Interviewer: What is the target, and where does the binder sit on it?

Designer: It is a thioesterase domain-containing protein from unclassified Betaproteobacteria. The site combines an exposed strand edge with a neighbouring helix and loops. The structures and changes in binding discussed here are all computed predictions, not measurements.

Interviewer: The target sequence is: MQLKPLPGAQEFSWPIRVYYQHTDAGGMVFHGKYLDFMEAARAEMLQSLGFDLGEMMRRDRVIFVVHTLQITYHKPALLNDLLAVTARTVEVRRARLVMEQQVRRDEEILVSAGLTLACLQGETRQPIAVPRALATKLQEQT

The starting binder is: GKEYFLTLKLKGVIVTKENFDEIEKEAKERYKKAIKEYEEAGDPNAEMLKNFAEFQLKEMREKHEKTGSPFQFPILDN

This is the structural model for those sequences.
Amino acid sequence: MQLKPLPGAQEFSWPIRVYYQHTDAGGMVFHGKYLDFMEAARAEMLQSLGFDLGEMMRRDRVIFVVHTLQITYHKPALLNDLLAVTARTVEVRRARLVMEQQVRRDEEILVSAGLTLACLQGETRQPIAVPRALATKLQEQT
Amino acid sequence: GKEYFLTLKLKGVIVTKENFDEIEKEAKERYKKAIKEYEEAGDPNAEMLKNFAEFQLKEMREKHEKTGSPFQFPILDN
Repeated sequence: MQLKPLPGAQEFSWPIRVYYQHTDAGGMVFHGKYLDFMEAARAEMLQSLGFDLGEMMRRDRVIFVVHTLQITYHKPALLNDLLAVTARTVEVRRARLVMEQQVRRDEEILVSAGLTLACLQGETRQPIAVPRALATKLQEQT
Repeated sequence: GKEYFLTLKLKGVIVTKENFDEIEKEAKERYKKAIKEYEEAGDPNAEMLKNFAEFQLKEMREKHEKTGSPFQFPILDN
């Protein structure tokens, strides 16, 4: 049985074109570069929900950092590929976000990851609650 | 296309001017140990892990040299 996504349950996706700067001499994306792609997709997901990371850090004194990340490399991305980098919130905890991300070329999954973000006070680096407005919006998408 | 099946666990660390040498040493030791384990097991992904480690250590050093502020960086978790 195939489940249909509910309205508003759409997985966020961000397009990234692979350029020379992303690749080794063989034209394959450096394995570590996928971490940067995934970080960019998370930032764009927050922006799409109305949350500017710079404003959050400056005005709200809130930052998000990767606490843990498990990443699996299946197939390489190549020069000039147009990638879809996804970001999906799996769970919203008080001071943590559990997320899943994929790097796709068309329907092909190249890299997949599970991660936990910690929400920290920017100056003390102590855990603090995910801002309520953001937590509500992320929970509506789980 | 070439297919891989390499899974890595990483942890975020806060890198500062004061702790960079210690963090770099720890990260290098963690990668060296993991690479040795892959090689001893005959795991074909040992070369991929070497490339990942080289890239990550270079990126961390470059960010350290270019910024004067603390920054978050993922290193191998083991």

What does F5D do?

Designer: It is predicted to stabilize the complex. In the binder's opening loop, F5 rests against target T72. Aspartate keeps that contact and also touches and hydrogen-bonds to target H74. The new polar pairing may outweigh the losses nearby: binder E3's salt bridge to target K75 and binder Y4's backbone bond to target H74. This variant becomes the running best.

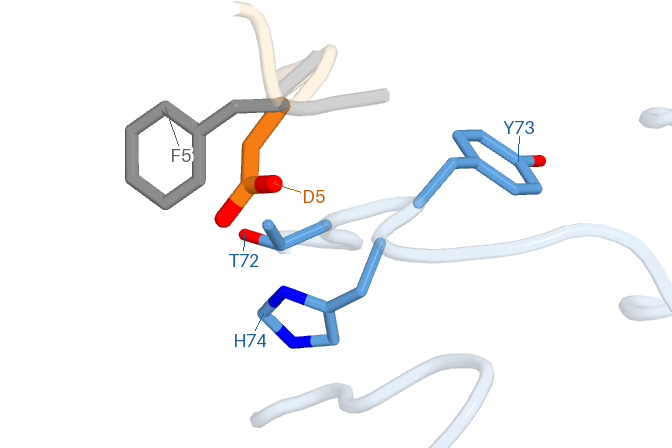
F5D beside target T72, Y73 and H74, with the old side chain gray, the new one orange and target residues blue. Each close-up shows one of several predicted models, with close polar atoms joined by dashes; the text follows the consensus of the predictions, so the two can differ.

Interviewer: And L8F, in the binder's first strand?

Designer: The modelled interface deteriorates. Both residues make a backbone hydrogen bond with target I71. The ring adds packing against target I71 and Y73, but binder F52 loses its own contact with Y73. Perhaps the larger side chain crowds its neighbour. L8 stays.

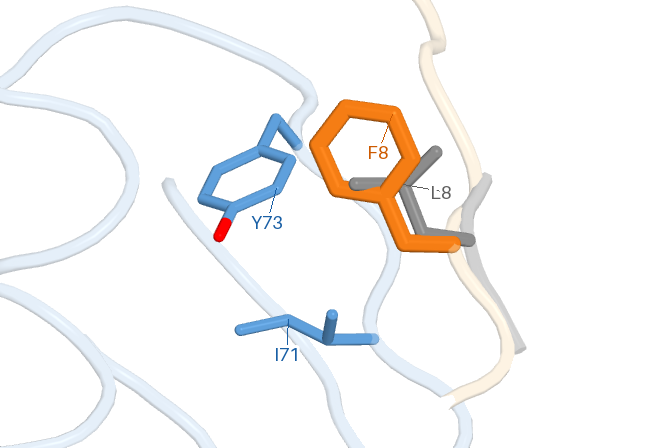
L8F beside target I71 and Y73.

Interviewer: How does L10H fare, further along that strand?

Designer: It is predicted to destabilize the complex. Leucine lies against target L35 and L69, whereas histidine retains only the backbone bond to L69. A polar ring probably suits those greasy side chains poorly. The binder's loop shifts too, with Y4 regaining its backbone bond and D5 losing packing. The mutation is dropped.

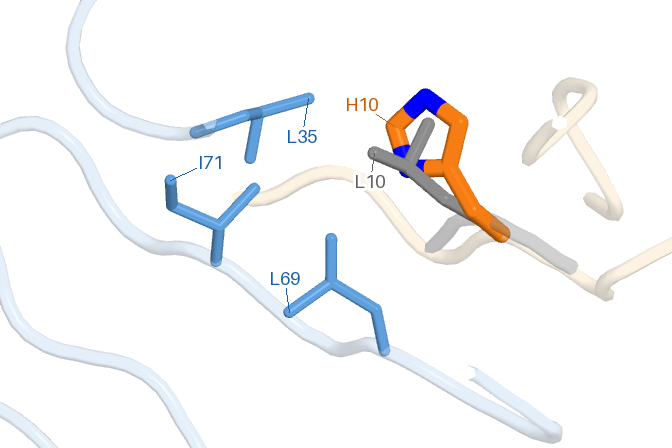
L10H beside target L35, L69 and I71.

Interviewer: What about L8K?

Designer: The modelled interface deteriorates sharply, so leucine remains. L8 pairs its backbone with target I71, but the lysine variant cannot be placed reliably, leaving no contacts to compare. One possible cost is putting a charge near the nonpolar side chain of I71.

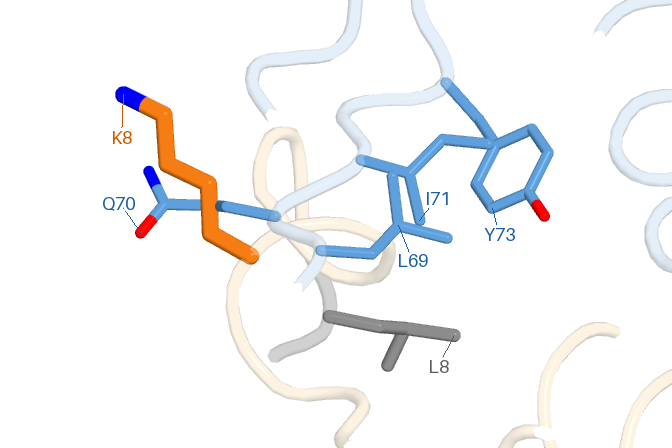
L8K laid onto the earlier design's pose, with target L69, Q70, I71 and Y73.

Interviewer: And L8S?

Designer: This is predicted to destabilize the complex greatly, and it is discarded. Again the binder's placement is uncertain. Serine is small and uncharged, so charge alone cannot explain both results. Taken with L8F, they suggest a need for a medium-sized hydrophobic side chain, possibly to support the binder's own fold.

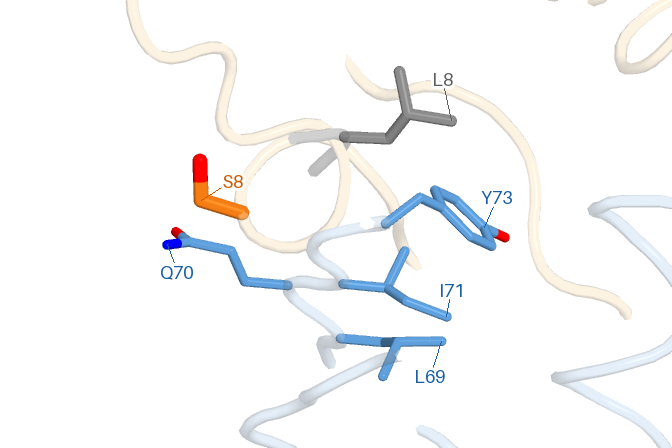
L8S laid onto the earlier design's pose, with target L69, Q70, I71 and Y73.

Interviewer: What happens with F52H/F55P/Q72S?

Designer: The modelled interface holds about level, and the running best stands. In the binder's second helix, F52 touches target H31, G32, L35 and Y73, while histidine reaches only H31. Proline gives up binder F55's packing against target F30 and G32. In the second strand, serine stays against target V65 but loses glutamine's hydrogen bonds to the backbone of target F64 and V66. The backbone of binder P70 gains a bond to target R125, though the contacts don't really explain why so much loss costs so little.

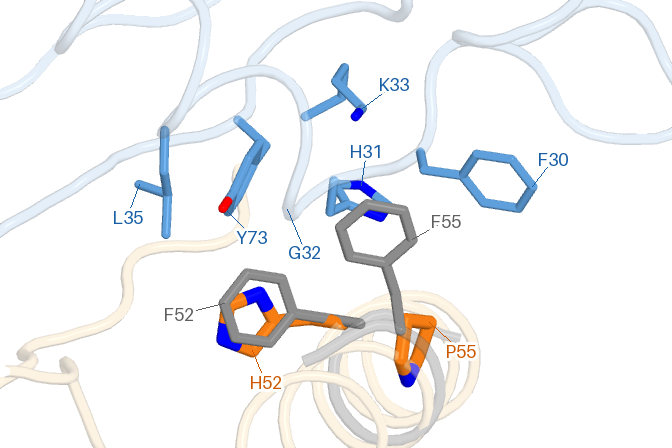
F52H and F55P beside target F30, H31, G32, K33, L35 and Y73.

Interviewer: What does L6M bring?

Designer: The modelled interface improves, and M6 joins D5 in the running best. Leucine and methionine both lie against target Y73 and pair with its backbone, so the contacts don't account for the gain. Methionine's flexible, sulfur-bearing chain may simply fit the aromatic ring better.

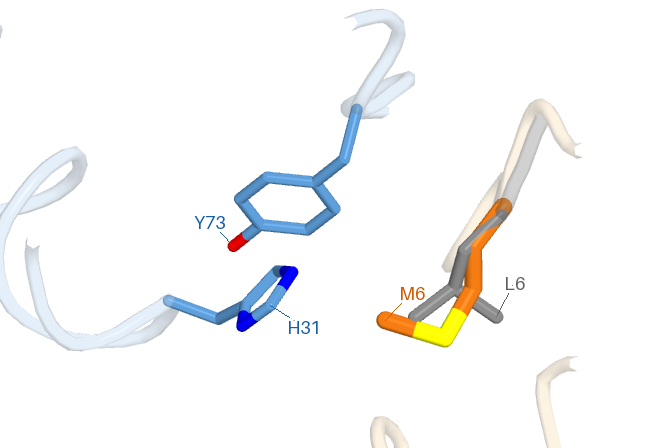
L6M beside target H31 and Y73.

Interviewer: And E54D, in the second helix?

Designer: Predicted stability is essentially unchanged, and E54 stays. Neither residue makes lasting contact with the target, which probably explains why shortening the side chain while keeping its charge matters little.

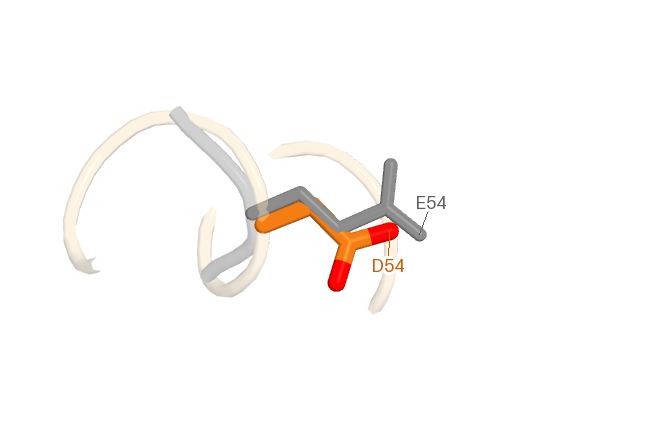
E54D, with no target residue close enough to be drawn.

Interviewer: How about M6W/T7S/L8Y?

Designer: That variant is predicted to destabilize the complex severely and is set aside. Tryptophan keeps the contacts with target Y73 and adds target H31. Binder T7 touches target Q70 and hydrogen-bonds to target T72, and serine swaps those roles. Tyrosine keeps the backbone bond to target I71 and leans on Y73, which binder F52 no longer reaches. The echo of L8F suggests crowding around Y73, but no single mutation can be blamed.

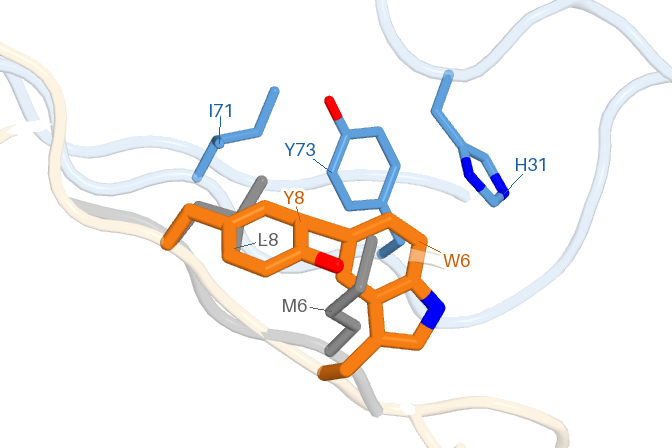
M6W and L8Y beside target H31, I71 and Y73.

Interviewer: Back in the opening loop, what does D5Y do?

Designer: The modelled interface deteriorates. Tyrosine still touches target T72 and H74 but lacks aspartate's hydrogen bond to H74, and binder F52 slips away from target L35. With phenylalanine and tyrosine both behind aspartate, the polar bond seems more useful here than a ring. D5 is retained.

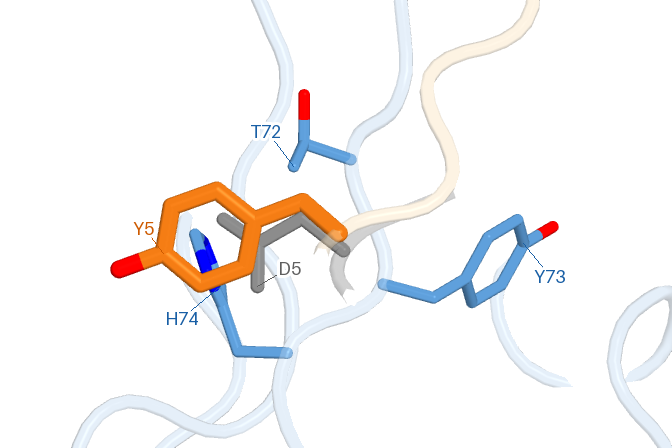
D5Y beside target T72, Y73 and H74.

Interviewer: And K2E/F52W/Q72L?

Designer: Together they are predicted to destabilize the complex, so none is kept. Binder position 2 has no persistent target contact either way. Tryptophan keeps target H31 and Y73 and hydrogen-bonds to the latter, but loses phenylalanine's contacts with target G32 and L35. Leucine still touches target V65, yet its side chain cannot hydrogen-bond as glutamine's does. Binder G12 also loses its backbone bond to target V66, and binder I14 leaves target R125. The cost may be spread across these losses.

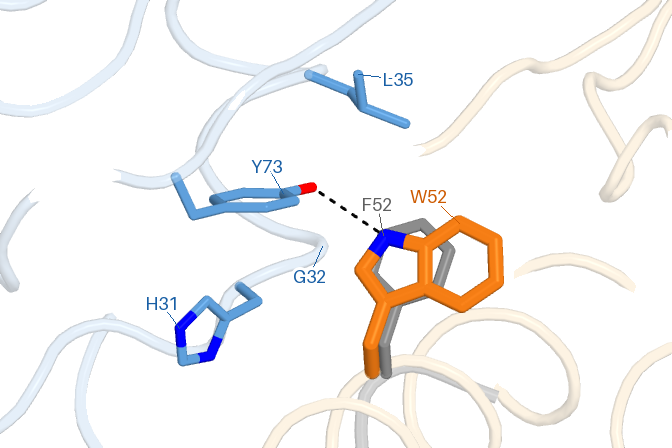
F52W beside target H31, G32, L35 and Y73.

Interviewer: What comes of D5E/G12A/P74W?

Designer: The modelled interface deteriorates markedly, and the running best stays. Glutamate preserves aspartate's contacts. Binder P74 only grazes target L35, while tryptophan covers target L35, V66 and L69. However, binder F52 loses target L35 and Y73. Alanine also forfeits binder G12's backbone bonds to target V66 and H67, merely brushing V66. Its methyl group may disturb strand pairing, or tryptophan may displace its neighbours, and this variant cannot separate the two.

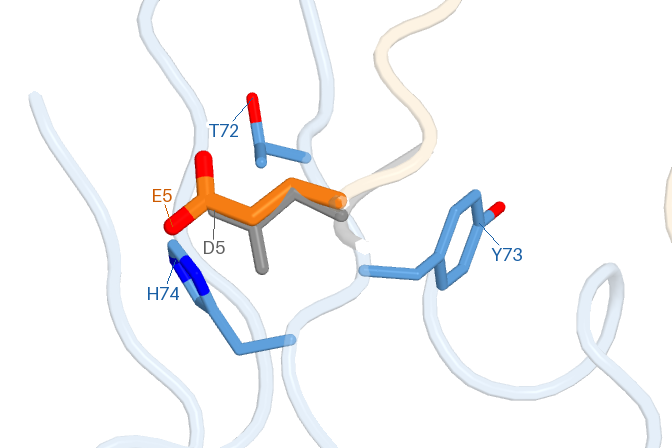
D5E beside target T72, Y73 and H74.

Interviewer: How does D5Q/L10W/Q72L turn out?

Designer: It is predicted to destabilize the complex greatly and is not carried forward. No dependable arrangement emerges, so the new contacts are unknown. The mutations replace the aspartate bonded to target H74, the leucine against target L35 and L69, and the glutamine bonded to the target backbone. Tryptophan could be too bulky at binder position 10, but that is a guess.

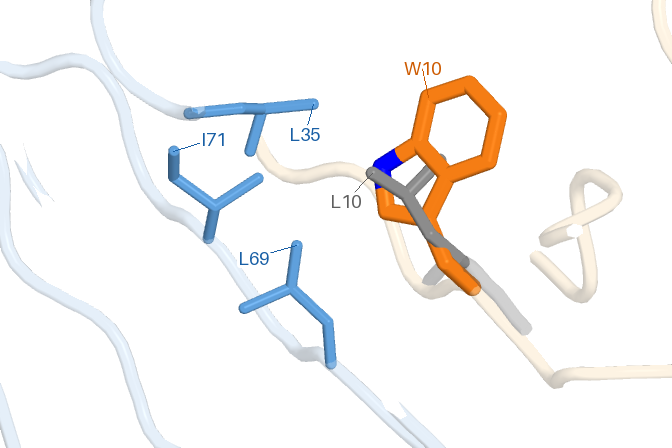
L10W with target L35, L69 and I71.

Interviewer: And N51G/Q56M/P74L?

Designer: The modelled interface improves substantially, and all three enter the running best. Binder position 51 has no regular target partner before or after. Binder Q56 only skims target G32 and L35, whereas methionine settles against L35. At binder position 74, leucine turns proline's faint touch into packing against target L35 and V66.

Meanwhile, binder L10 stops packing against target L69, and binder G12 and Q72 lose their hydrogen bonds to target V66. Better burial of the hydrophobic surface around L35 plausibly outweighs that, although the credit belongs to the set.

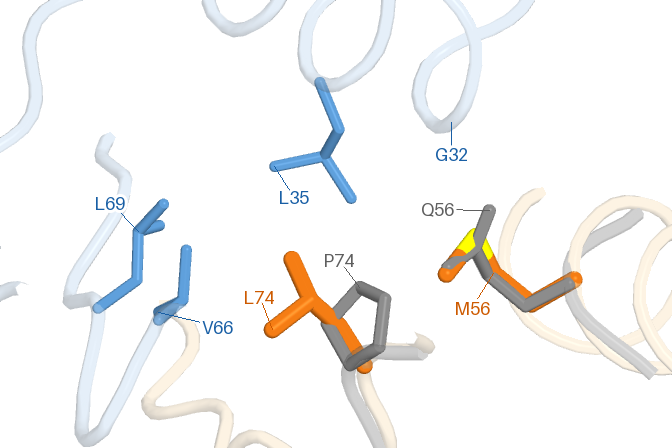
P74L and Q56M beside target G32, L35, V66 and L69.

Interviewer: What does F52Y change?

Designer: It is predicted neither to stabilize nor to destabilize the complex appreciably. Tyrosine keeps target H31 and Y73 and adds a hydrogen bond to Y73, but leaves target G32 and L35. Binder F55 also loses target K33. The polar gain may offset the lost packing, and F52 stays.

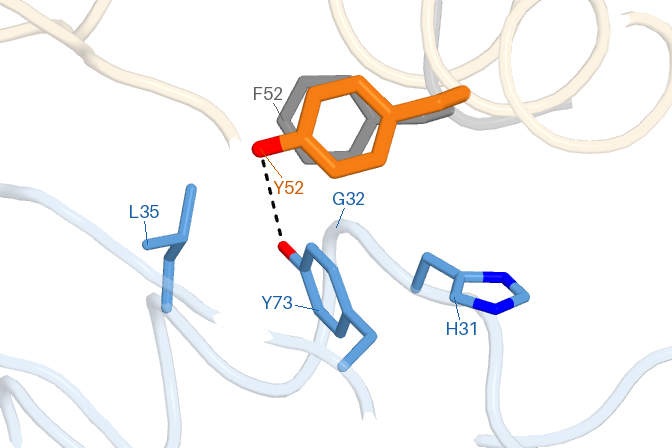
F52Y beside target H31, G32, L35 and Y73.

Interviewer: What about G1M/K9E/L74I?

Designer: The modelled interface is about as good as before, so these are not adopted. Methionine reaches target P76, where glycine has no settled contact. Glutamate touches target Q70 as lysine does and adds a hydrogen bond. Isoleucine keeps target L35 but loses target V66, while binder L10 gains packing against target L69 and I71. Added contacts need not mean better predicted binding.

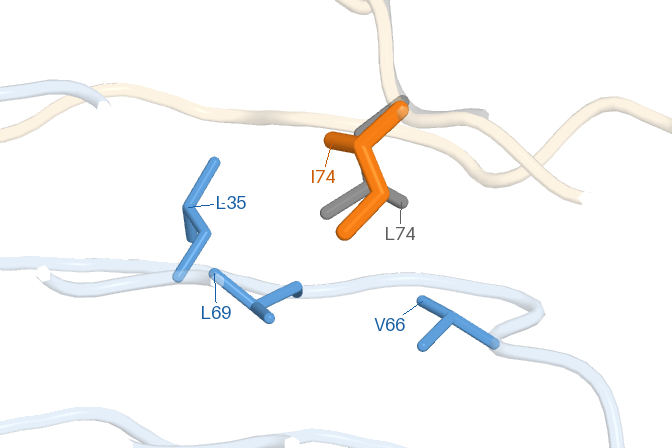
L74I beside target L35, V66 and L69.

Interviewer: And F55Y?

Designer: Predicted stability stays much the same, and F55 is retained. Both rings rest on target F30 and G32. Tyrosine loses target K33, which suggests that this contact contributes little.

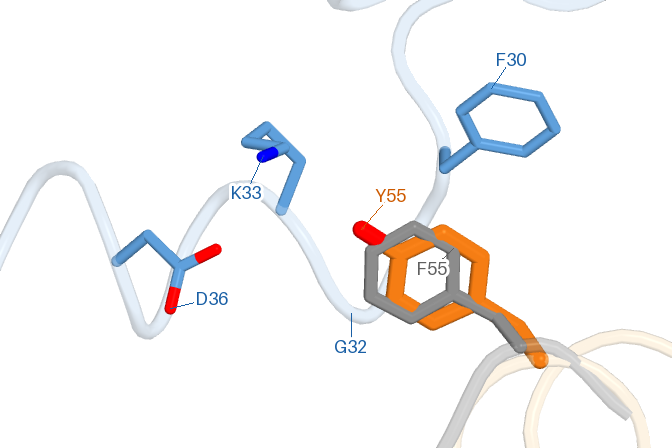
F55Y beside target F30, G32, K33 and D36.

Interviewer: Which design comes out best overall?

Designer: The one carrying F5D/L6M/N51G/Q56M/P74L. Its modelled interface improves greatly on the start and is predicted with confidence.

Its sequence is: GKEYDMTLKLKGVIVTKENFDEIEKEAKERYKKAIKEYEEAGDPNAEMLKGFAEFMLKEMREKHEKTGSPFQFLILDN

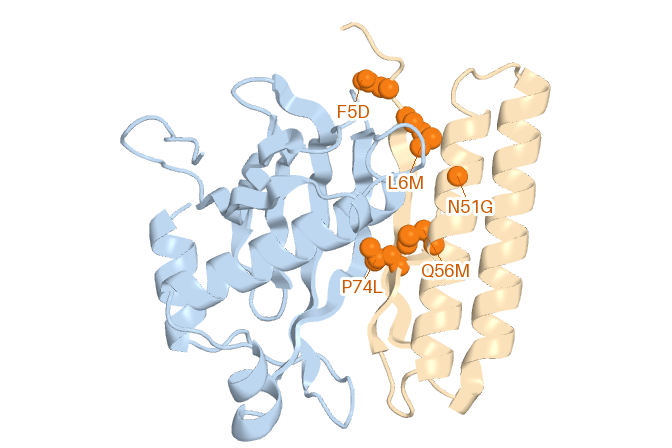
The whole final complex, with the target pale blue, the binder pale orange and side chains that differ from the start as orange spheres.

Interviewer: So what does this target want from a binder?

Designer: The predictions favor a strand paired along the target's exposed edge, with the backbones of binder M6, L8, L10 and G12 bonded to target Y73, I71, L69 and H67, respectively. Among binder side chains, they favor aspartate at 5 to hydrogen-bond with target H74, methionine at 6 against target Y73, and leucine at 8 and 10.

They also favor hydrophobic cover around target L35 and V66, supplied by binder M56 and L74, which arrive together with G51. Binder F52 and F55 lie over the start of the target helix, and binder Q72 bonds to the target backbone, though these three tolerate some substitutions.

What they disfavor is a charged, small polar or aromatic residue at binder position 8, histidine at 10, and phenylalanine or tyrosine at 5. More tentatively, since the evidence comes from combined mutations, they argue against replacing binder G12 or forcing tryptophan into the interface.